# Mutations at the interface of a minibinder and an actinomycete polyketide cyclase family protein

The target, a polyketide cyclase / dehydrase and lipid transport protein from Actinomycetota, possibly a single domain: MDRFTEQRRADAPIEDCWDVLVSPDDAPRWAPFVSRASASGDPGVSRRLTVTGSLLGMTMDVEQTVDVWDAPTAYGWRMASPFPVRLRVELVEVDPATTDVEATLEVALDRLPVGRRIAGATIRRQIARSADNLVALVEGRTP

The starting minibinder, 81 residues in three helices: DDDEDEEEEEEEFMRELKKLIKAFKKLIKSNDEETVEHIIFILIMILEDIIEIVPDPELQKKLKPLLAKAKEKWKEFEKRN

In silico complex, binder last:
């Protein structure tokens, strides 16, 4: 598993960051290539997420399982197919109006028939975009 | 010394790029729908990212047609499903 970490400071209360982060309805607003997301099961560990990826008019559905839920400080999910991916996001309250966000993505790049340097660079750029979009969304900015 | 480091990074980039091109050519010819569905999305994402950031016109001439063929392969898959 190759690991990619991004850190940001959001001018938003931790509860606002948490609410956006764990909402399937908000995922398309900040996660690149996500056009739709829905959940089954109660909020918490073992919740199933069905996510539709969309790129250039192409779509693919993937399933994710929530494996970290420590509200409002830690959220995470894993995906086994088409290849292993794991996300973990940690939120740290700096003060009542400011939150530090740390997102870590783990991707099984060795399962892909591509070079790790090129694939890793692309993945790093995409998680950075996701982090920027998440911060913009929680701070109330619109695209 | 700095020139050597840059030359080594360019050689490794080109080696990985050739591997990516080979993977796409194999994917385009594949009739294995499960394999196509599993990896084509991320491979297209990587290829499009490279095309956006690589300034070399000769690489652009090689990569853009490959991207177009991969998109056509995905559209054929979507029509069947």
């Amino acid at each position: 598993m190759d690991r990619f970490t991004e850190q940001r400071r959001a001018d938003a209360p931790i509860e606002d960051c948490w609410d956006v982060l764990v909402s399937p309805d908000d995922a398309p607003r900040w996660a690149p290539f996500v056009s739709r997301a829905s959940a089954s099961g109660d909020p918490g560990v073992s919740r199933r997420l069905t996510v539709t990826g969309s790129l250039l008019g192409m779509t693919m559905d993937v399933e994710q399982t929530v494996d970290v839920w420590d509200a409002p400080t830690a959220y995470g999910w894993r995906m086994a197919s088409p290849f292993p991916v794991r996300l973990r996001v940690e939120l740290v309250e700096v003060d009542p109006a400011t939150t530090d966000v740390e997102a870590t993505l783990e991707v099984a790049l060795d399962r892909l028939p591509v070079g790790r340097r090129i694939a890793g660079a692309t993945i790093r750029r995409q998680i950075a975009r996701s982090a920027d979009n998440l911060v913009a969304l929680v701070e109330g900015r619109t695209p | 010394d700095d020139d050597e480091d840059e030359e080594e990074e360019e050689e490794e980039f080109m080696r990985e790029l050739k591997k990516l091109i080979k993977a796409f050519k194999k994917l385009i010819k594949s009739n294995d729908e499960e394999t196509v569905e599993h990896i084509i999305f991320i491979l297209i994402m990587i290829l499009e990212d490279i095309i956006e950031i690589v300034p070399d016109p000769e690489l652009q001439k090689k990569l853009k047609p490959l991207l177009a063929k991969a998109k056509e392969k995905w559209k054929e898959f979507e029509k069947r499903n």

The site is largely hydrophobic. On one side lie the target's strands and loops, with F33, L55, L56, M58, M60, V62, M79, P82 and F83. On the other, the target's L112–G115 loop leads into a helix bearing I118, A119 and T122, bordered by R117, R125 and R129. Binder helix 2 spans both sides, helix 1 meets the loop and the helix that follows it, and helix 3 lies against target L56 and M58.

All structures and outcomes here come from computation, and none from measurement. Each variant is built on and compared with the reference, the best design up to that point. Mutations always name binder residues.

## E16L+F41V+I50R

E16L+F41V+I50R ranks worse than the starting design. No reliable complex emerges, so only the old contacts can guide interpretation. Binder E16 hydrogen-bonds to the backbone of target R117 and I118, which a leucine side chain cannot do. Valine has less reach than F41, which covers target F33, G53–L55 and M60, and R50 puts charge where isoleucine meets target I118. Any of these could contribute.

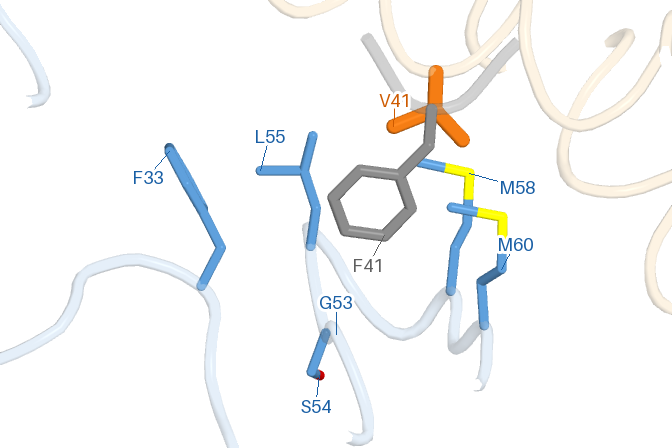
F41V overlaid on the earlier pose near target F33, L55 and M60, with the old side chain gray, the new one orange and target residues blue. These views use one predicted model apiece and draw its polar contacts as dashes; the text follows the consensus of the predictions, so the two can differ.

## L17M+K19P+E78L

This variant also ranks worse, and its placement is uncertain. In the reference, binder K19 rests on target V114, while L17 and E78 only graze the target. Proline lacks a backbone NH and may distort helix 1, though its effect is not tested separately.

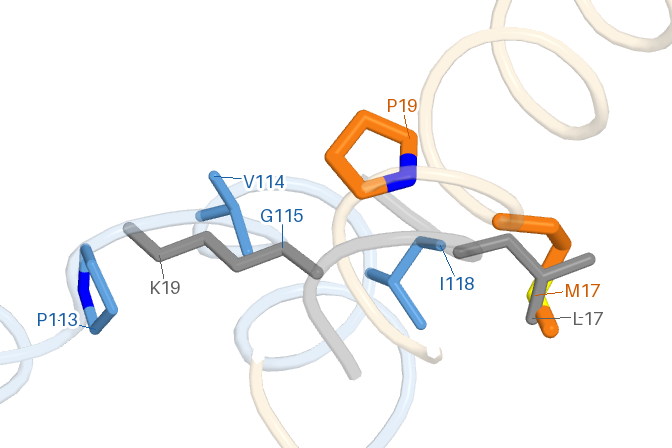
K19P and L17M beside target P113, V114, G115 and I118.

## E37M

With E37M the modelled interface improves, and the variant becomes the reference. Either side chain only brushes target M60. Binder K71 gains contact with target M58, while D49 loses packing on target R125 and E52 its salt bridge to target R129. Removing a charge beside a hydrophobic patch may help, but the contacts offer no clear explanation.

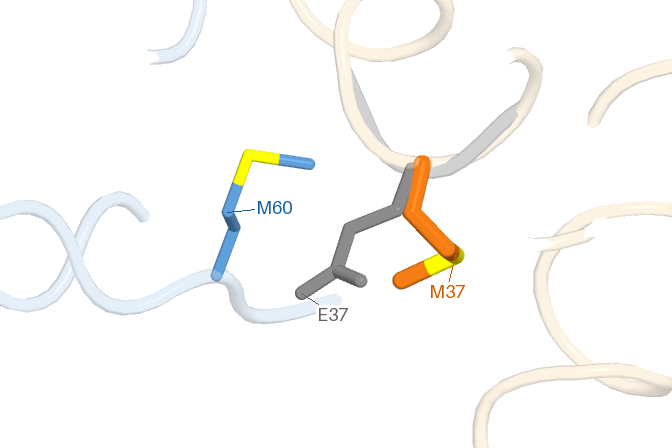
E37M next to target M60.

## H38F+I53Q+K75H

H38F+I53Q+K75H ranks better, and all three mutations are carried forward. Histidine at 38 packs only on target P82, whereas phenylalanine also reaches target M60, V62, M79 and F83, a nonpolar cluster well suited to its ring. Binder Q53 settles against target R125, and position 75 has no lasting contact in either form. Helix 1 trades E16's hold on target G115 and R117 for more packing by L20 and F24. The credit cannot be divided among the mutations.

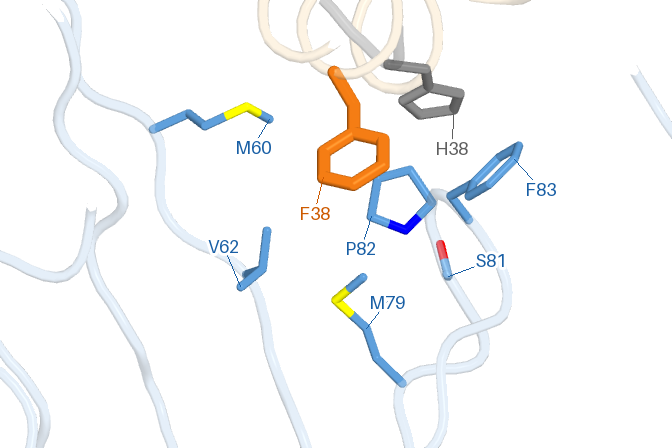
H38F among target M60, V62, M79, P82 and F83.

## E16I+L20F+I50V

The result for E16I+L20F+I50V is far worse, with no dependable pose. Binder L20 fits against target L112, G115 and I118, where a rigid ring may be hard to accommodate. E16 and I50 touch the target only lightly, but their replacements could matter too.

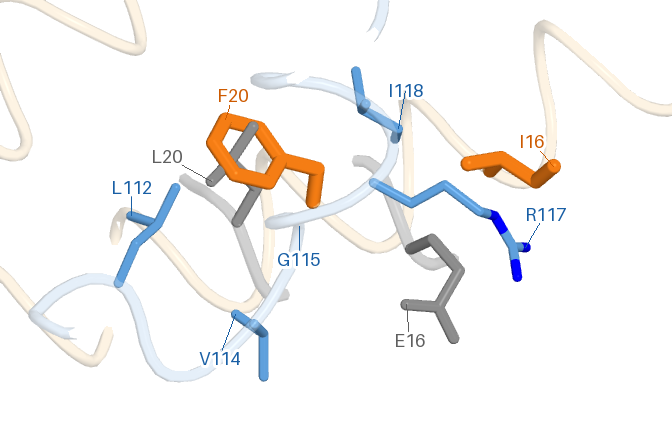
L20F and E16I near target L112, G115, R117 and I118.

## W74F

The modelled interface deteriorates with W74F. Tryptophan spans target M58, T59 and M60, while phenylalanine retains only M58. In this setting, the smaller ring apparently covers too little of the strand.

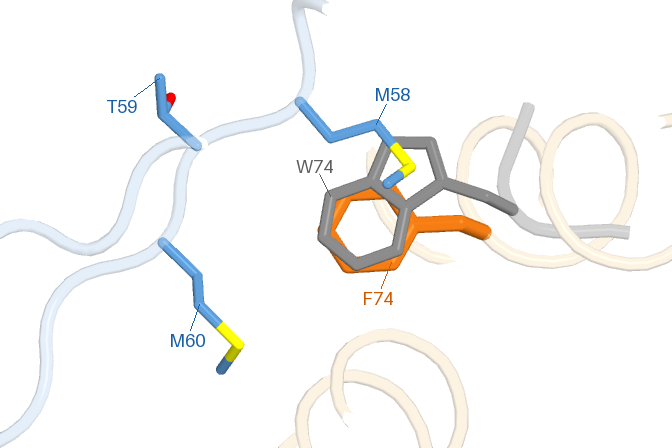
W74F against target M58, T59 and M60.

## F41W+I46Q+I50W

This combination ranks far worse and yields no credible complex. Binder F41 already lies against target G53–L55 and M60, so tryptophan may crowd the strands. Glutamine brings a polar amide to where I46 meets target A119 and T122, and W50 adds bulk near target I118.

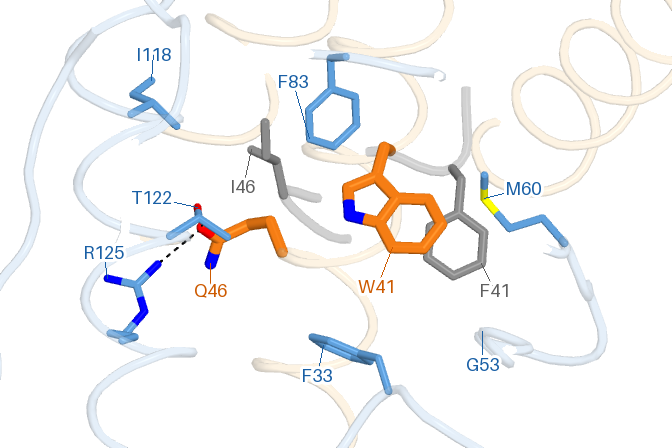
F41W and I46Q with target F33, G53, M60, F83, I118 and T122.

## F38N+I44W+M45L

F38N+I44W+M45L falls far below the reference, leaving the binder's position unresolved. Small, polar asparagine is a poor chemical match for the target cluster around binder F38. The other mutations disturb occupied sites as well: I44 on target L55 and M58, and M45 on target F33 and T122.

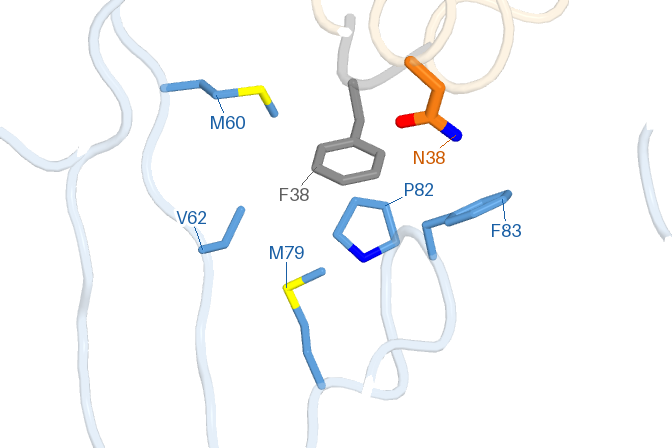
F38N overlaid on the earlier pose, with target M60, V62, M79, P82 and F83.

## E16R+F38L+E48D

Here too the ranking is far worse, and no pose can be trusted. Leucine keeps position 38 nonpolar but lacks the broad face of a ring. R16 brings like charge near target R117, and D48 shortens a side chain that packs on target L56. The variant does not separate these possible costs.

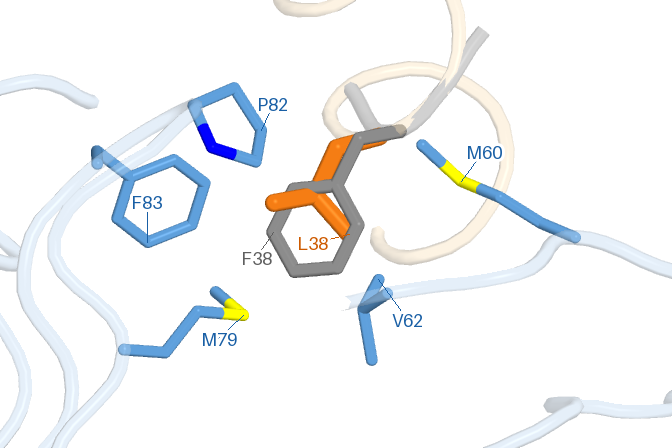
F38L amid target M60, V62, M79, P82 and F83.

## I46V

I46V alone ranks far worse. Valine keeps contact with target A119 but loses T122. Further away, binder F38 loses target M60 and V62, and binder A23 loses target P113. Removing a single methylene thus seems to alter how this binder sits across the site.

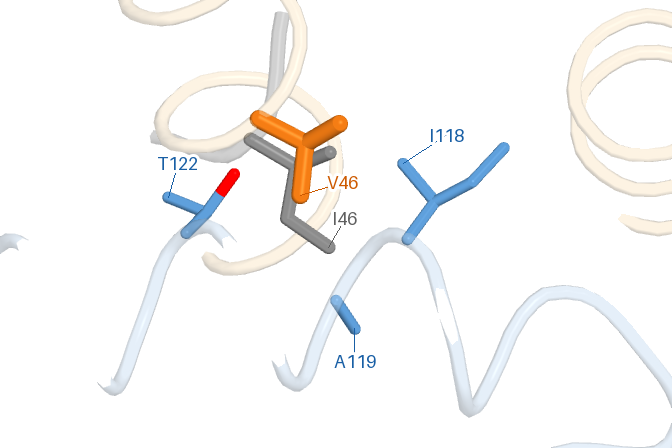
I46V beside target I118, A119 and T122.

## I44A

With I44A the modelled interface deteriorates. Isoleucine packs on target L55 and M58, which alanine scarcely reaches. Binder F41, I42 and L43 gain contacts, but L20 and F24 lose some on the target's loop and helix. The shorter side chain appears to redistribute packing unfavorably in this background.

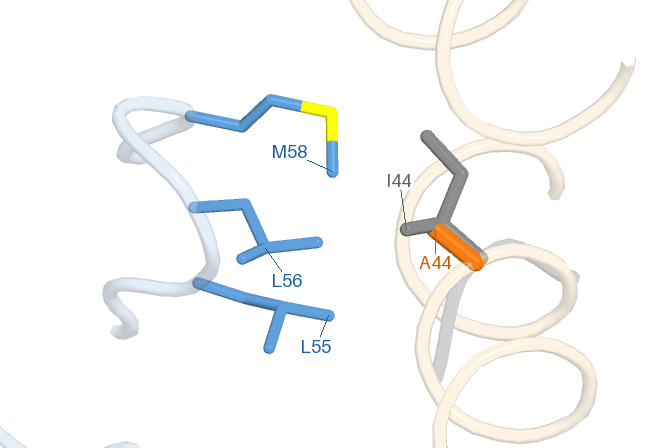
I44A facing target L55, L56 and M58.

## F13G+L27A+E48R+K71H

This variant ranks about level with the reference and is not retained. The binder shifts, and G13 and A27 have little or no target contact. Binder R48 leaves target L56 for F33 and L55 and hydrogen-bonds to the S54 backbone. H71 moves from target L56 to M58 and T59, bonding to the latter's backbone. Binder E34 gains a salt bridge with target R111, while L20 and A23 lose earlier contacts. Gains and losses plausibly cancel.

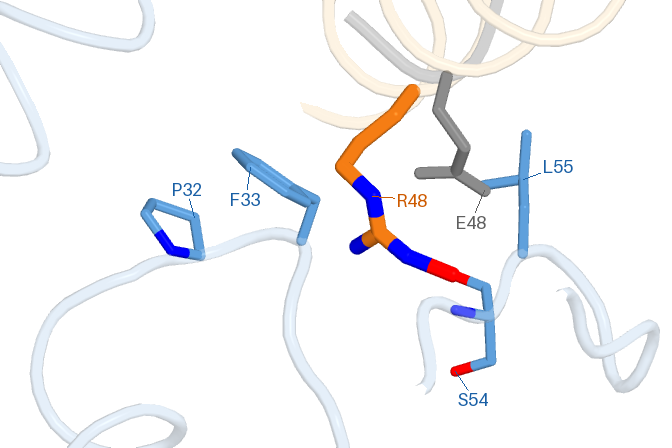
E48R near target P32, F33, S54 and L55, with the old binder overlaid on the new pose.

## F13Y+L17M+M45Y+E52A

F13Y+L17M+M45Y+E52A ranks far worse, without a well-defined complex. Tyrosine may fit poorly where flexible M45 lies between target F33 and T122. A52 cannot form the reference's salt bridge to target R129, and the two helix 1 mutations alter the surface facing target I118.

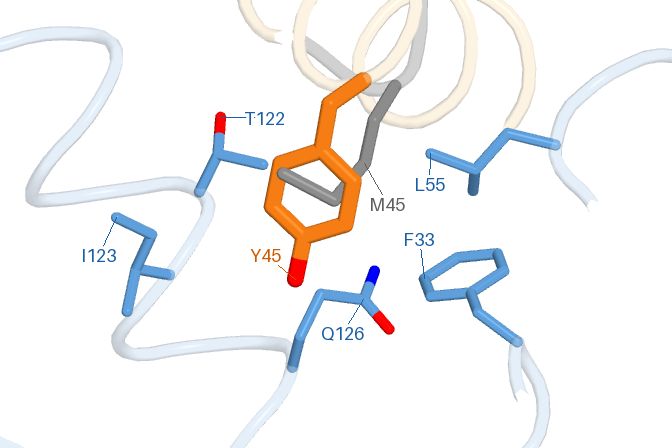
M45Y among target F33, L55, T122, I123 and Q126.

## F24Y+T35W+W74N

The outcome for F24Y+T35W+W74N is far worse, and the docking is uncertain. Asparagine removes the aromatic surface covering target M58–M60. Y24 adds a hydroxyl near target L112, and W35 adds considerable bulk at target P82. Lost packing and crowding are both possible causes.

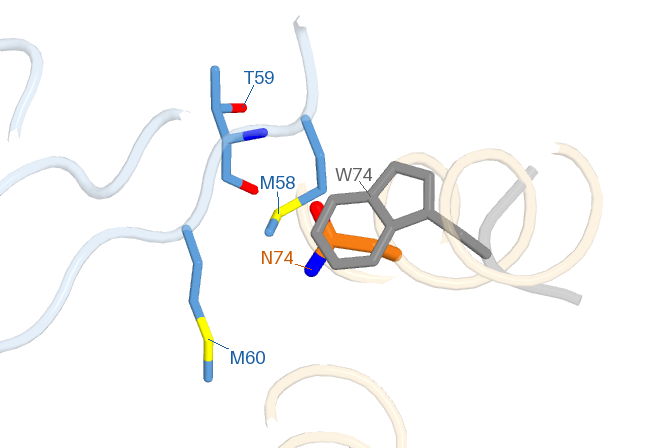
W74N alongside target M58, T59 and M60.

## A23E+L27I+E48A+D49G

This set ranks far worse and gives no reliable placement. Binder D49 hydrogen-bonds to target T122 and forms a salt bridge with R125. Glycine can do neither through a side chain, and it tends to destabilize helices. E23 also puts charge against target P113, A48 reduces the reach toward target L56, and I27 changes a marginal contact.

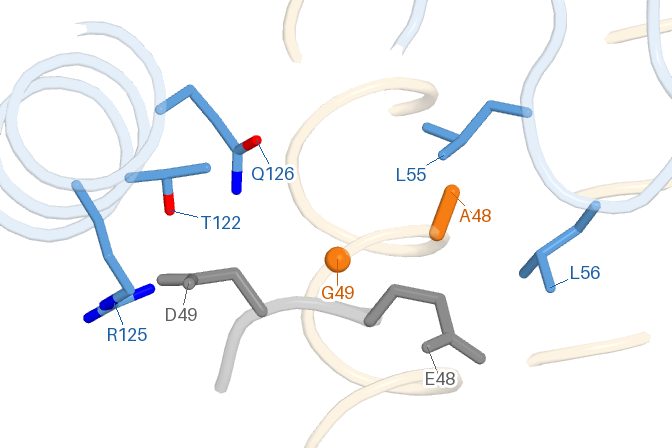
D49G and E48A with target L55, L56, T122, R125 and Q126.

## K19A+L20M+K71Q

The modelled interface improves with K19A+L20M+K71Q, which becomes the reference. The local changes are modest: position 19 still skims target V114, M20 keeps target G115 and I118 but loses L112, and Q71 touches target L56 more lightly than lysine does. Elsewhere, binder L17 gains target I118 and F41 gains target M58. Removing two lysines near an arginine-bearing site might help, but the contacts do not establish a cause.

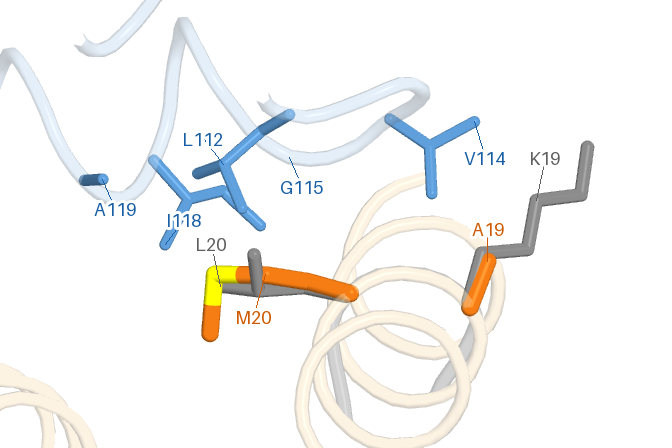
L20M and K19A near target L112, V114, G115, I118 and A119.

## E16D+L17Y+I46L+D49N

E16D+L17Y+I46L+D49N ranks far worse. The pose shifts, and although D16 preserves a salt bridge to target R117, Y17 loses target I118. L46 gives up target A119 and only grazes T122. Neutral N49 exchanges the interactions with target T122 and R125 for a hydrogen bond to Q126. Binder F38 also loses target M60 and V62, suggesting that the disturbance extends along helix 2.

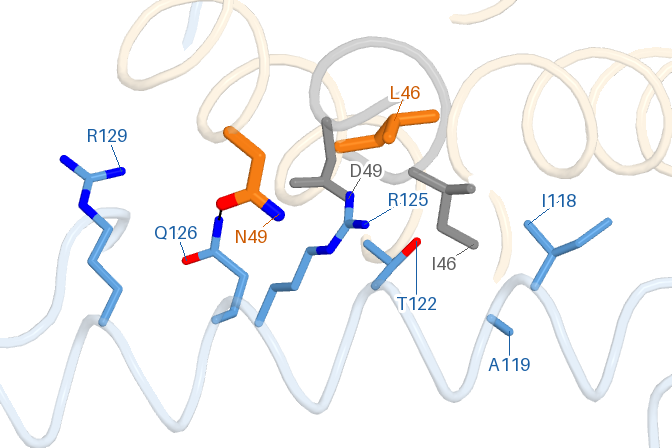
D49N and I46L along target I118, A119, T122, R125, Q126 and R129.

## I42F+I44A+I46V+W74F

I42F+I44A+I46V+W74F ranks better and becomes the reference. Binder I42 has no persistent target contact in the preceding design, but F42 reaches target F83, L109 and I123. A44 retains target M58, V46 holds both A119 and T122, and F74 spans M58–M60. Binder F38, I39 and I50 gain packing as well.

Each of I44A, I46V and W74F ranks lower alone on an earlier reference. A larger residue at 42 may reseat the binder so that smaller side chains suffice elsewhere. However, I42F is never tested alone, and the background now includes K19A+L20M+K71Q.

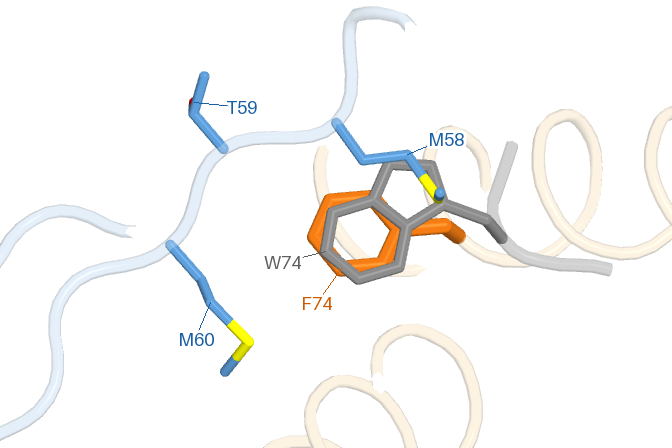
W74F beside target M58, T59 and M60.

## E6R

E6R leaves the ranking essentially unchanged and is not kept. Neither side chain makes lasting contact with the target, which probably explains why the charge reversal matters so little.

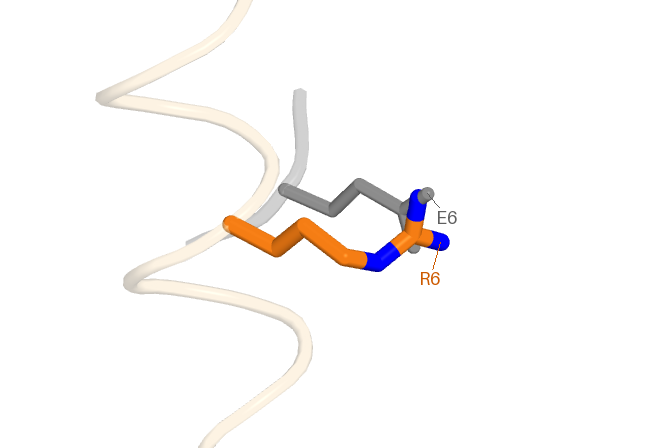
E6R, with no target residue close enough to be drawn.

## The resulting design and what the target favors

The best design carries K19A+L20M+E37M+H38F+I42F+I44A+I46V+I53Q+K71Q+W74F+K75H. It ranks far better than the start, and its interface is predicted with confidence.

Its sequence: DDDEDEEEEEEEFMRELKAMIKAFKKLIKSNDEETVMFIIFFLAMVLEDIIEQVPDPELQKKLKPLLAKAQEKFHEFEKRN

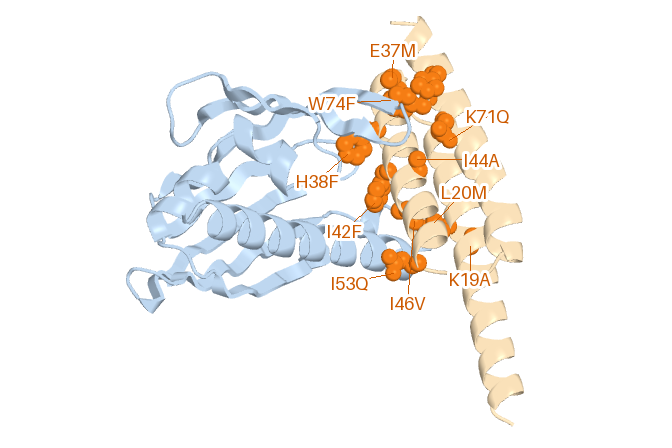
The whole final complex, with the target pale blue, the binder pale orange and side chains that differ from the start as orange spheres.

The predictions favor a hydrophobic face on binder helix 2, built around three phenylalanines. F38 occupies the target's M60, V62, M79 and P82 cluster, F41 covers its G53–L55 strand, and F42 reaches its F83, L109 and I123. Flexible M45 and a β-branched residue at 46 continue this face onto target T122. On the flanks, binder F13, L17, M20 and F24 supply nonpolar packing around target I118 and L112, and an aromatic at 74 covers target M58–M60.

At the rim, the favored design pairs acids with the target's arginines: E16 with R117, D49 with R125 and E52 with R129.

The predictions discourage proline or glycine at helical contact positions 19 and 49, polar replacements at 38, 46 and 74, and bulkier rings at 20, 41 and 45, although these warnings all come from combined mutations. Side-chain size at 44, 46 and 74 depends on context: the smaller residues rank worse singly, yet belong to the best design when they appear together with F42.